User: The target is an NLP/P60 family protein from Paenibacillus mucilaginosus, possibly just one domain, and the binder is a nanobody.

Target sequence: MNKLLKASAMALSLMVTTISVGTAMPSRTEAAISSTTGSRIVTTAKSYIGDVDYRFGTRDASRLIFDCSSFTQFILKKHGISVPWSSREQAKEGNWISKSKLRAGDLVFFSVGTPGRIDHVGIYVGNGKFISNTRSAGVVITSMTSGYWEDRYITGRRL

Starting nanobody: QVQLQESGGGLVQAGGSLRLSCAASGTIFSIRGMGWYRQAPGKQREWVAGIKSTGRTKYADFVKGRFTISRDNAKNTVFLQMNSLKPEDTAVYYCNRNARRYPNEDLPWGKGTQVTVSS

This is the structural model for those sequences.
């Protein structure tokens, strides 16, 4: 999605808009989430460790059953951030962030079966680790700089 | 981060009852899913019961209605009411911040509470 489409969406909500007075809403249309919001997203995700089951293609908040990307969608919604369900569409949201510049709350994307294909998403928590909902362990914090995920990293996004 | 403290174990005759408690504390946001596990000498730790933050419960097959897991969210405490105890239930009982059958390996285990059922 290009910047004009986002501005147009905001402008549509703003036939009212725009309030163009150089006032109090300066960074909402361009803003990446703040570092404080990123940390709060991580805290919320961690609170669901042990409480969530995994099922592919599922988004069931009443039973706490999600796949990887519906889990990220669920967590982000609690902080007022809307993203599409699929991990591949989530990978188009926000701004690209290099692996070395990741901070808490950024989304991180990985392959599973096919190299280069996004099949998994999680939330960066710092120190080379991320939190995600997985088939075997549910919500778990895992290294992305060693082990299974090290060679599967594809991209990072700051919303 | 989250600290777990189990209590309520002891020695009981077969057919008797015990109520275990698991109090959770720490700096992380309120406790959500919780579970009970047990480990008998020389055996692997096995899942007993779990309760999600929604109140939904699950039990291992061997429980067969004898145990009931419950929670008091205001006190961050999870309970295991164990009735009709059998000698085979003798084990150290642990809680873990995990309602799922498999434990959360990211959190440390507590010391547990010993349950001993005499025949």
């Amino acid at each position: 999605m290009n910047k004009l489409l986002k501005a147009s969406a905001m402008a549509l909500s703003l036939m009212v808009t725009t309030i163009s007075v150089g006032t109090a809403m300066p960074s909402r249309t361009e803003a990446a989430i703040s570092s404080t919001t990123g940390s709060r997203i991580v805290t919320t995700a961690k609170s669901y460790i042990g409480d969530v089951d995994y099922r592919f293609g599922t988004r069931d908040a009443s039973r706490l059953i999600f796949d990887c990307s519906s889990f990220t969608q669920f967590i982000l919604k609690k902080h007022g951030i809307s993203v599409p369900w699929s991990s591949r569409e989530q990978a188009k949201e926000g701004n690209w962030i290099s692996k070395s510049k990741l901070r808490a709350g950024d989304l991180v994307f990985f392959s599973v079966g096919t190299p280069g294909r996004i099949d998994h998403v999680g939330i960066y928590v710092g120190n080379g680790k991320f939190i995600s909902n997985t088939r075997s362990a549910g919500v778990v914090i895992t290294s992305m700089t060693s082990g299974y995920w090290e060679d599967r990293y594809i991209t990072g996004r700051r919303l | 981060q989250v600290q777990l403290q189990e209590s309520g174990g002891g020695l009981v005759q077969a057919g008797g009852s015990l109520r275990l408690s698991c109090a959770a504390s720490g700096t992380i946001f309120s406790i959500r899913g919780m579970g009970w596990y047990r480990q008998a000498p020389g055996k692997q730790r096995e899942w007993v019961a779990g309760i999600k933050s929604t109140g939904r419960t699950k039990y291992a097959d061997f429980v067969k209605g004898r145990f009931t897991i419950s929670r008091d969210n205001a006190k961050n405490t999870v309970f295991l009411q164990m009735n009709s105890l059998k000698p085979e239930d003798t084990a150290v009982y642990y809680c873990n911040r995990n309602a799922r059958r498999y434990p959360n390996e990211d959190l440390p285990w507590g010391k547990g509470t010993q349950v001993t059922v005499s025949s």

Where is the site?

Expert: It runs from the target's helical Lys46, Ser47 and Tyr48 through a loop, Ile49 to Val52, into Asp53. It also includes Ser62 to Ile65 and a strand region around Ala137, Val140 and Ile141. Numbering is sequential along each chain, with no antibody scheme. All structures and binding effects here are computed, not measured.

User: Each round is compared with the reference, the best design so far. What does the nanobody swap N104R do?

Expert: It is predicted to weaken binding greatly. Asn104, in CDR3, only grazes the target's Ile49, yet with arginine the complex cannot be modeled reliably. So light a contact doesn't explain the loss.

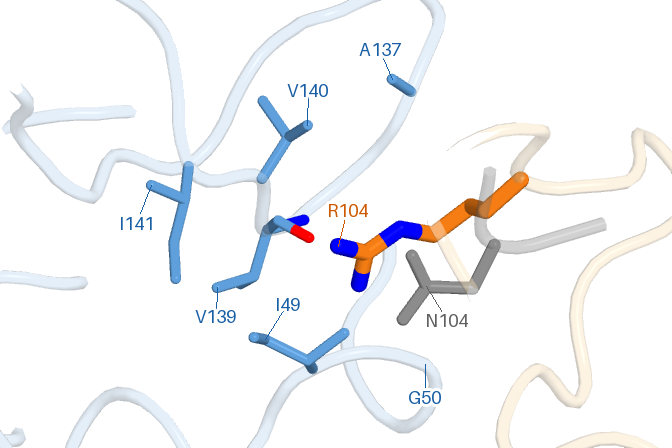
N104R laid onto the earlier pose near target Ile49, Val140 and Ile141, with the old side chain gray, the new one orange and target residues blue. Here and below, any dashes link polar atoms that lie close in one sampled model; the discussion ignores those that don't recur across predictions.

User: What about R32F, in CDR1?

Expert: That swap underperforms badly in silico. Arg32 hydrogen-bonds to the side chain and backbone of the target's Ser47 and rests against Tyr48 and Asp51. Phenylalanine yields no trustworthy pose, perhaps because an uncharged ring suits this polar spot poorly.

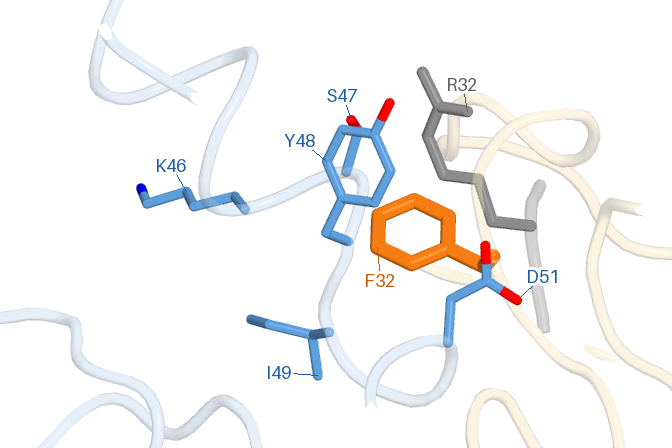
R32F laid onto the earlier pose beside target Ser47, Tyr48 and Asp51.

User: And R32K?

Expert: Predicted binding is about unchanged, so the reference stays. Lysine still lies against the target's Ser47 and Asp51, but gives up the hydrogen bonds and the Tyr48 contact. This suggests that positive charge near Asp51 matters more than those bonds.

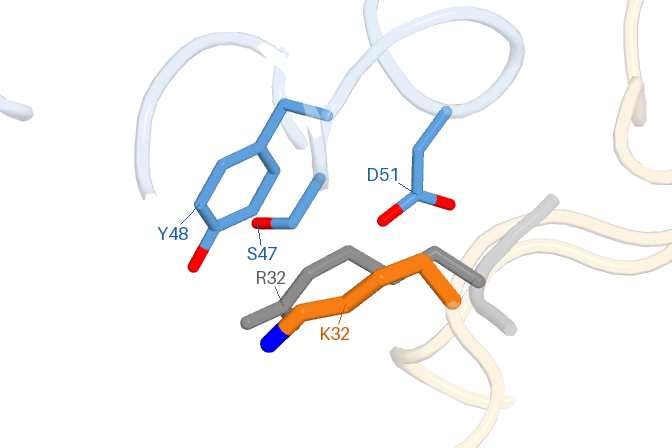
R32K with target Ser47, Tyr48 and Asp51.

User: How does G33Q fare?

Expert: It is computed to be very unfavorable. The backbone of Gly33 hydrogen-bonds to the target's Asp51, and with glutamine no dependable arrangement emerges. That close approach may leave no room for a side chain.

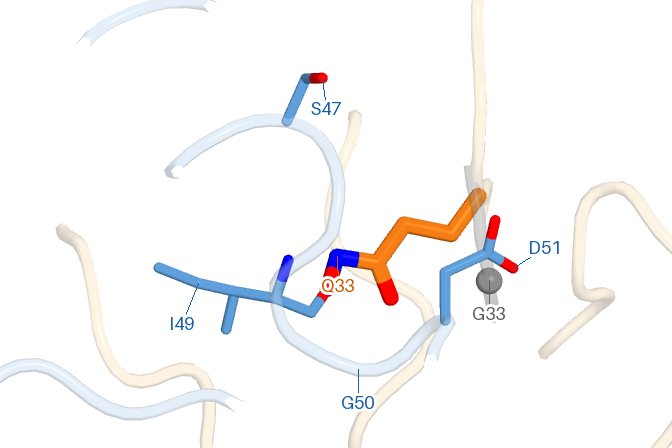
G33Q near target Ser47, Gly50 and Asp51.

User: What happens with G33N?

Expert: Predicted binding diminishes sharply. Asparagine is shorter than glutamine, but the nanobody's placement is again uncertain, which fits crowding where glycine meets the target's Asp51.

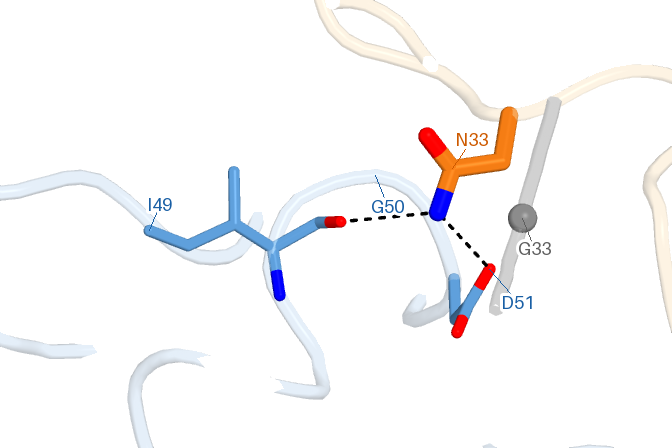
G33N beside target Ile49, Gly50 and Asp51.

User: What does R32L do?

Expert: It underperforms in silico and leaves the pose unresolved. Leucine offers neither arginine's hydrogen bonds to the target's Ser47 nor its charge near Asp51.

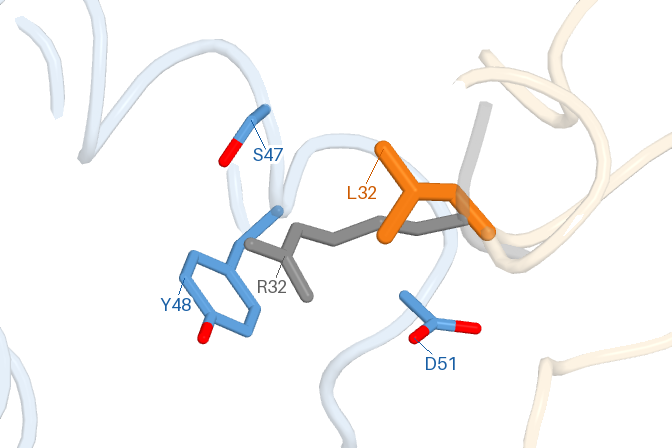
R32L next to target Ser47, Tyr48 and Asp51.

User: And R100G, in CDR3?

Expert: A large weakening of binding is predicted. Arg100 forms a salt bridge with the target's Asp53, hydrogen-bonds to the backbone of Ser136 and Ala137, and leans on Ala137 and Gly138. Glycine gives no credible pose, possibly because it removes these contacts while also making the loop more flexible.

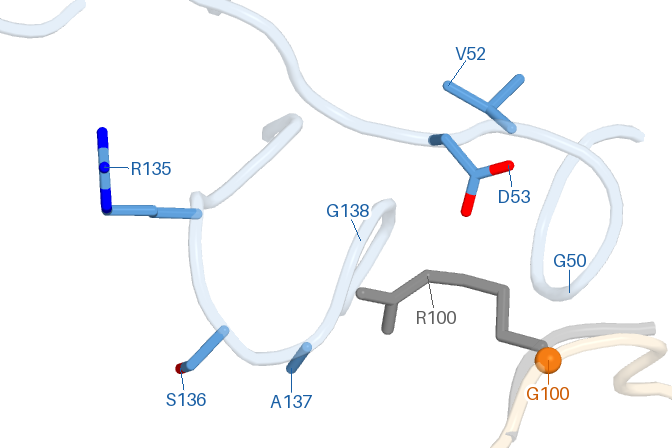
R100G laid onto the earlier pose near target Asp53, Ser136, Ala137 and Gly138.

User: How does R32Y compare?

Expert: It is computed to be strongly unfavorable, with no settled binding mode. Tyrosine can hydrogen-bond, but its neutral, rigid ring apparently cannot stand in for arginine beside the target's Ser47 and Asp51.

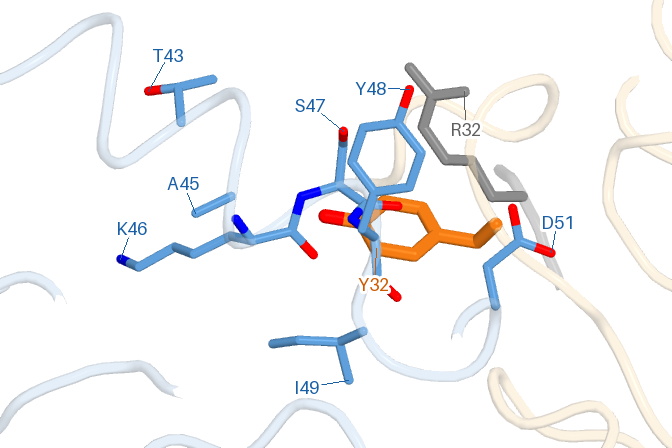
R32Y laid onto the earlier pose among target Lys46, Ser47, Tyr48 and Asp51.

User: What comes of Y102D?

Expert: It is predicted to diminish binding greatly. Tyr102, in CDR3, only brushes the target's Ser136, but aspartate leaves the complex poorly defined. The ring may support the loop, though the contacts don't establish a cause.

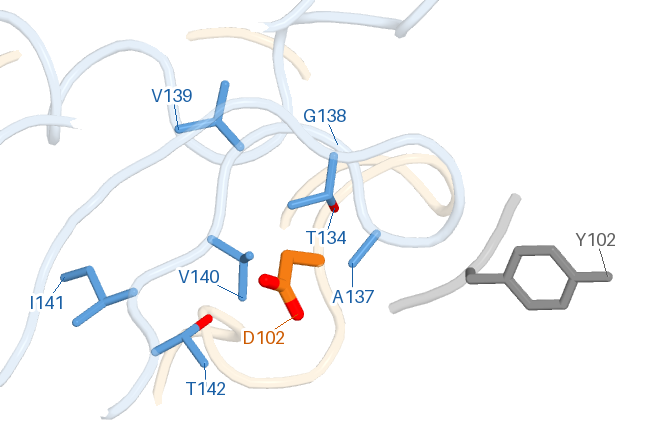
Y102D laid onto the earlier pose along target Ala137 to Ile141.

User: And S53T, in CDR2?

Expert: In silico it underperforms by a wide margin. The nanobody's Ser53 hydrogen-bonds to the target's Asp51 through both backbone and side chain. Threonine keeps the hydroxyl but gives no reliable pose, so its extra methyl may disturb a snug fit.

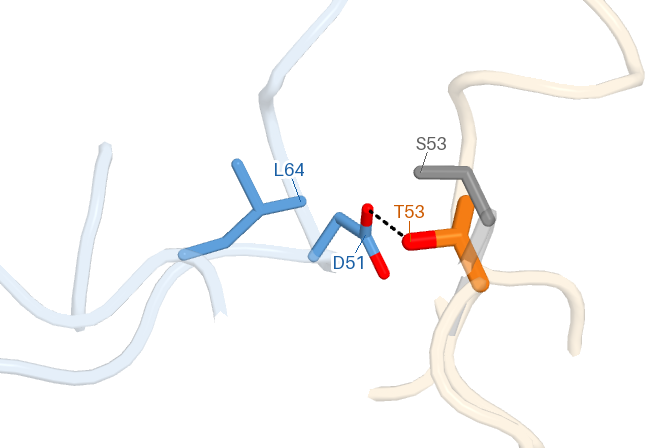
S53T with target Asp51 and Leu64.

User: What about R32M?

Expert: Binding is predicted to weaken, and the docking is uncertain. Methionine is long and flexible like arginine but uncharged, so reach alone seems insufficient beside the target's Ser47 and Asp51.

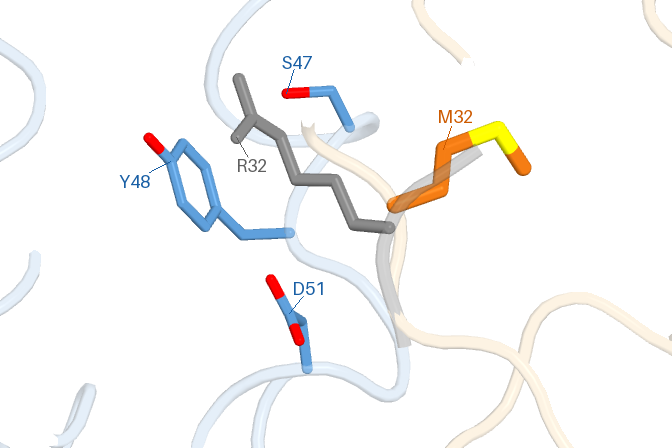
R32M near target Ser47, Tyr48 and Asp51.

User: What does D106N do?

Expert: It is predicted to strengthen binding, and becomes the reference. Asp106, in CDR3, hardly reaches the target's Ile141, whereas asparagine sits against it and hydrogen-bonds to its backbone. The nanobody's Asn104 also gains a hydrogen bond to the backbone of target Val139, while its Arg100 loses its packing against Ala137. A neutral amide can donate hydrogen bonds as aspartate cannot, which plausibly suits this exposed strand.

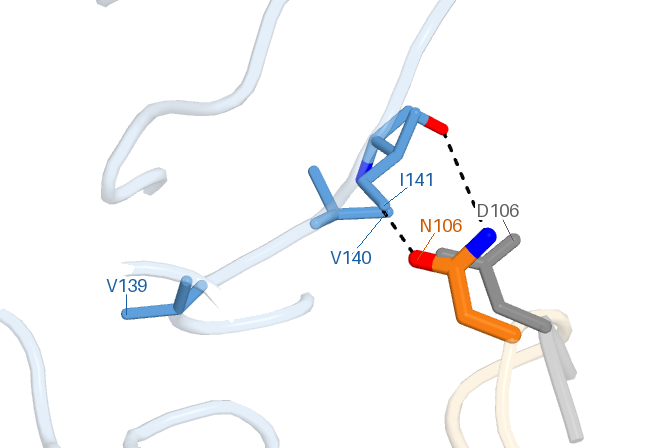
D106N beside target Val139, Val140 and Ile141.

User: How does G33S do on that reference?

Expert: It is computed to be highly unfavorable. Even little serine leaves no convincing pose, reinforcing the idea that glycine's backbone needs a clear approach to the target's Asp51.

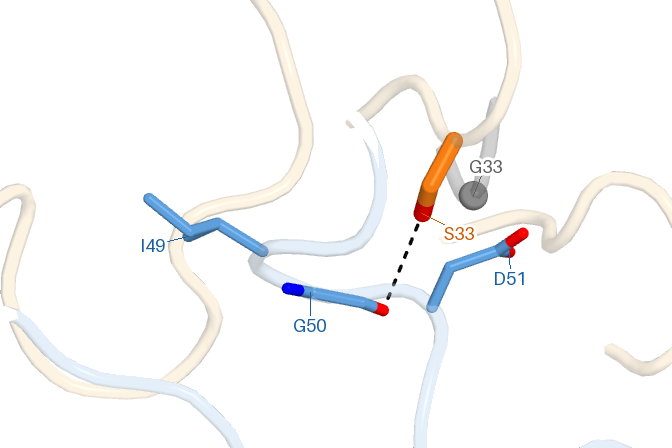
G33S next to target Ile49, Gly50 and Asp51.

User: And Y102K?

Expert: This swap underperforms in silico. Lysine skims the target's Ser136 just as tyrosine does, but the nanobody's Arg97 loses a hydrogen bond the reference makes to the backbone of target Lys46. Replacing the ring may affect CDR3 indirectly.

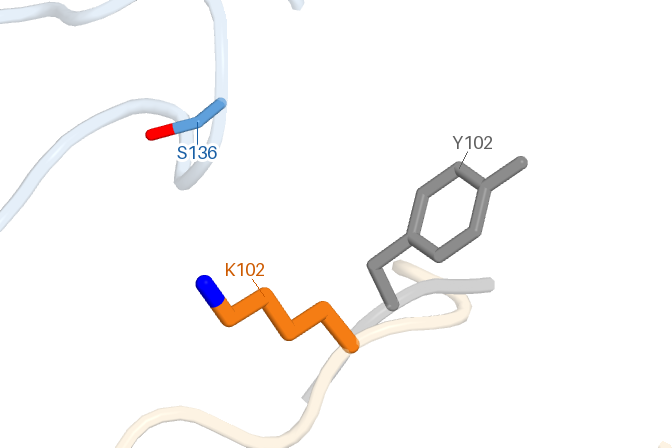
Y102K with target Ser136.

User: What happens with P103I?

Expert: It is predicted to diminish binding. Neither proline nor isoleucine keeps in contact with the target, so the interface offers no explanation. Proline may help shape CDR3.

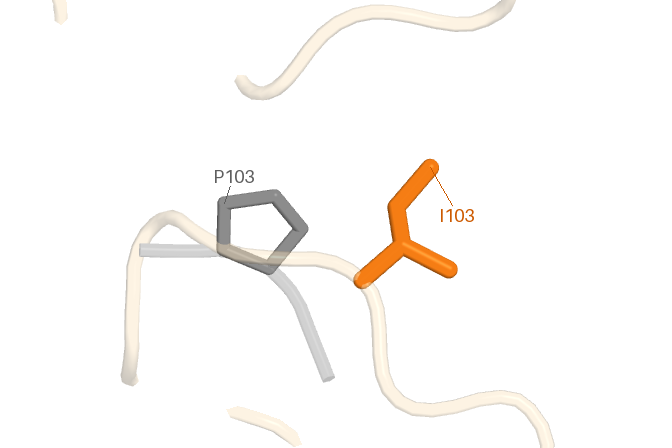
P103I, with no target residue close enough to be drawn.

User: What does R32L do now that Asn106 is present?

Expert: Here it is computed to be very unfavorable. Arginine's contacts with the target's Ser47, Tyr48 and Asp51 again give way to an indeterminate pose, consistent with a need for positive charge.

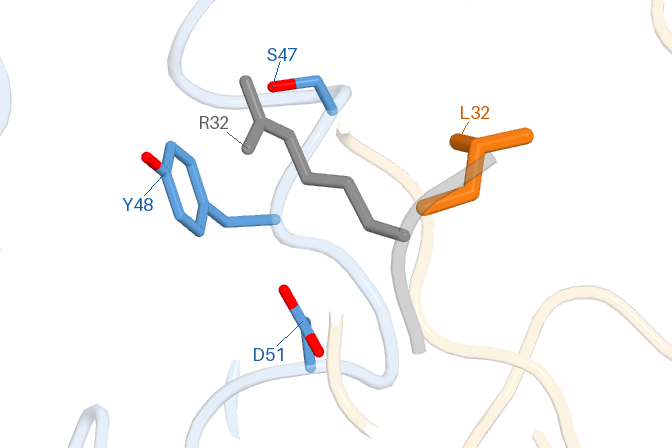
R32L beside target Ser47, Tyr48 and Asp51.

User: And R100P?

Expert: It is predicted to boost binding, so it joins D106N in the reference. In the design being edited, Arg100 pairs with the target's Asp53, hydrogen-bonds to the backbone of Val52 and Ser136, and touches Gly138. Proline makes no lasting contact, and the pose shifts.

The nanobody's Arg56 now forms a salt bridge with target Asp53 and escapes a like-charge encounter with Arg63. Its Lys52 gains contact with target Asp51, and its Thr54 with Arg63. The cost is the hydrogen bond from Lys52 to the backbone of target Arg63, and the backbone bond from Ala99 to target Gly50. Since glycine also removes the arginine yet fares poorly, proline's stiffness may be what favors this arrangement.

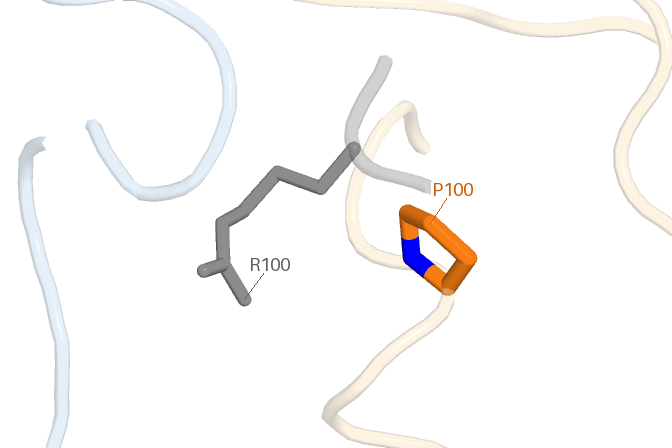
R100P with the old binder laid onto the new pose and no target residue close enough to be drawn.

User: How does T54V fare?

Expert: It outperforms in silico and is carried forward. Threonine and valine at this CDR2 position both nestle against the target's Arg63 and Leu64. The partners are unchanged, but a methyl in place of a hydroxyl probably better suits the leucine and the hydrocarbon stretch of the arginine.

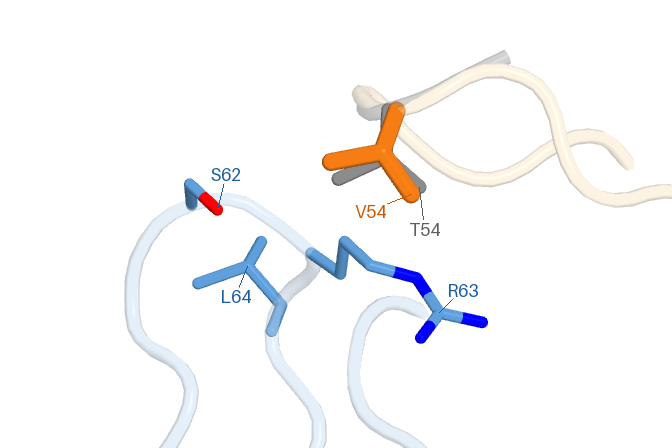
T54V with target Ser62, Arg63 and Leu64.

User: Which design is best overall?

Expert: The one combining D106N, R100P and T54V. It far outperforms the start in silico, with a confidently modeled interface.

Final nanobody: QVQLQESGGGLVQAGGSLRLSCAASGTIFSIRGMGWYRQAPGKQREWVAGIKSVGRTKYADFVKGRFTISRDNAKNTVFLQMNSLKPEDTAVYYCNRNAPRYPNENLPWGKGTQVTVSS

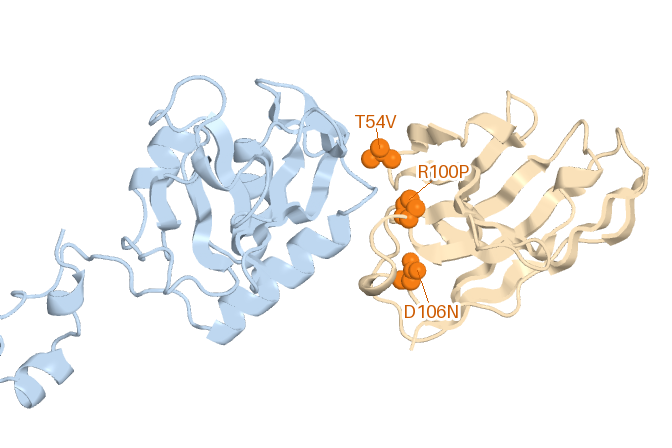
The whole final complex, with the target pale blue, the binder pale orange and side chains that differ from the start as orange spheres.

User: What does this target want from a binder?

Expert: The predictions favor a close fit around the target's Asp51. The nanobody's Gly33 and Ser53 hydrogen-bond to it, and every enlargement tried at either position is computed to be very unfavorable. Position 32 calls for a long, positive side chain, arginine or lysine.

In the final model, the nanobody's Lys52 and Arg56 form salt bridges with target Asp53, although Arg56 is again near the like-charged Arg63. Nonpolar valine is favored at 54, against target Leu64.

In CDR3, Tyr102 now lies against the target's Ile49, Val140 and Ile141 and hydrogen-bonds to the Ile141 backbone. Arg97 and Asn98 bond to the backbone of target Lys46 and Gly50 respectively, and Glu105 pairs with Lys46. The predictions prefer proline at 100 and 103 and asparagine at 106, though none makes a steady contact in the final pose.

They argue against aromatic or aliphatic residues at 32, added bulk at 33 or 53, glycine at 100, charge at 102 and arginine at 104.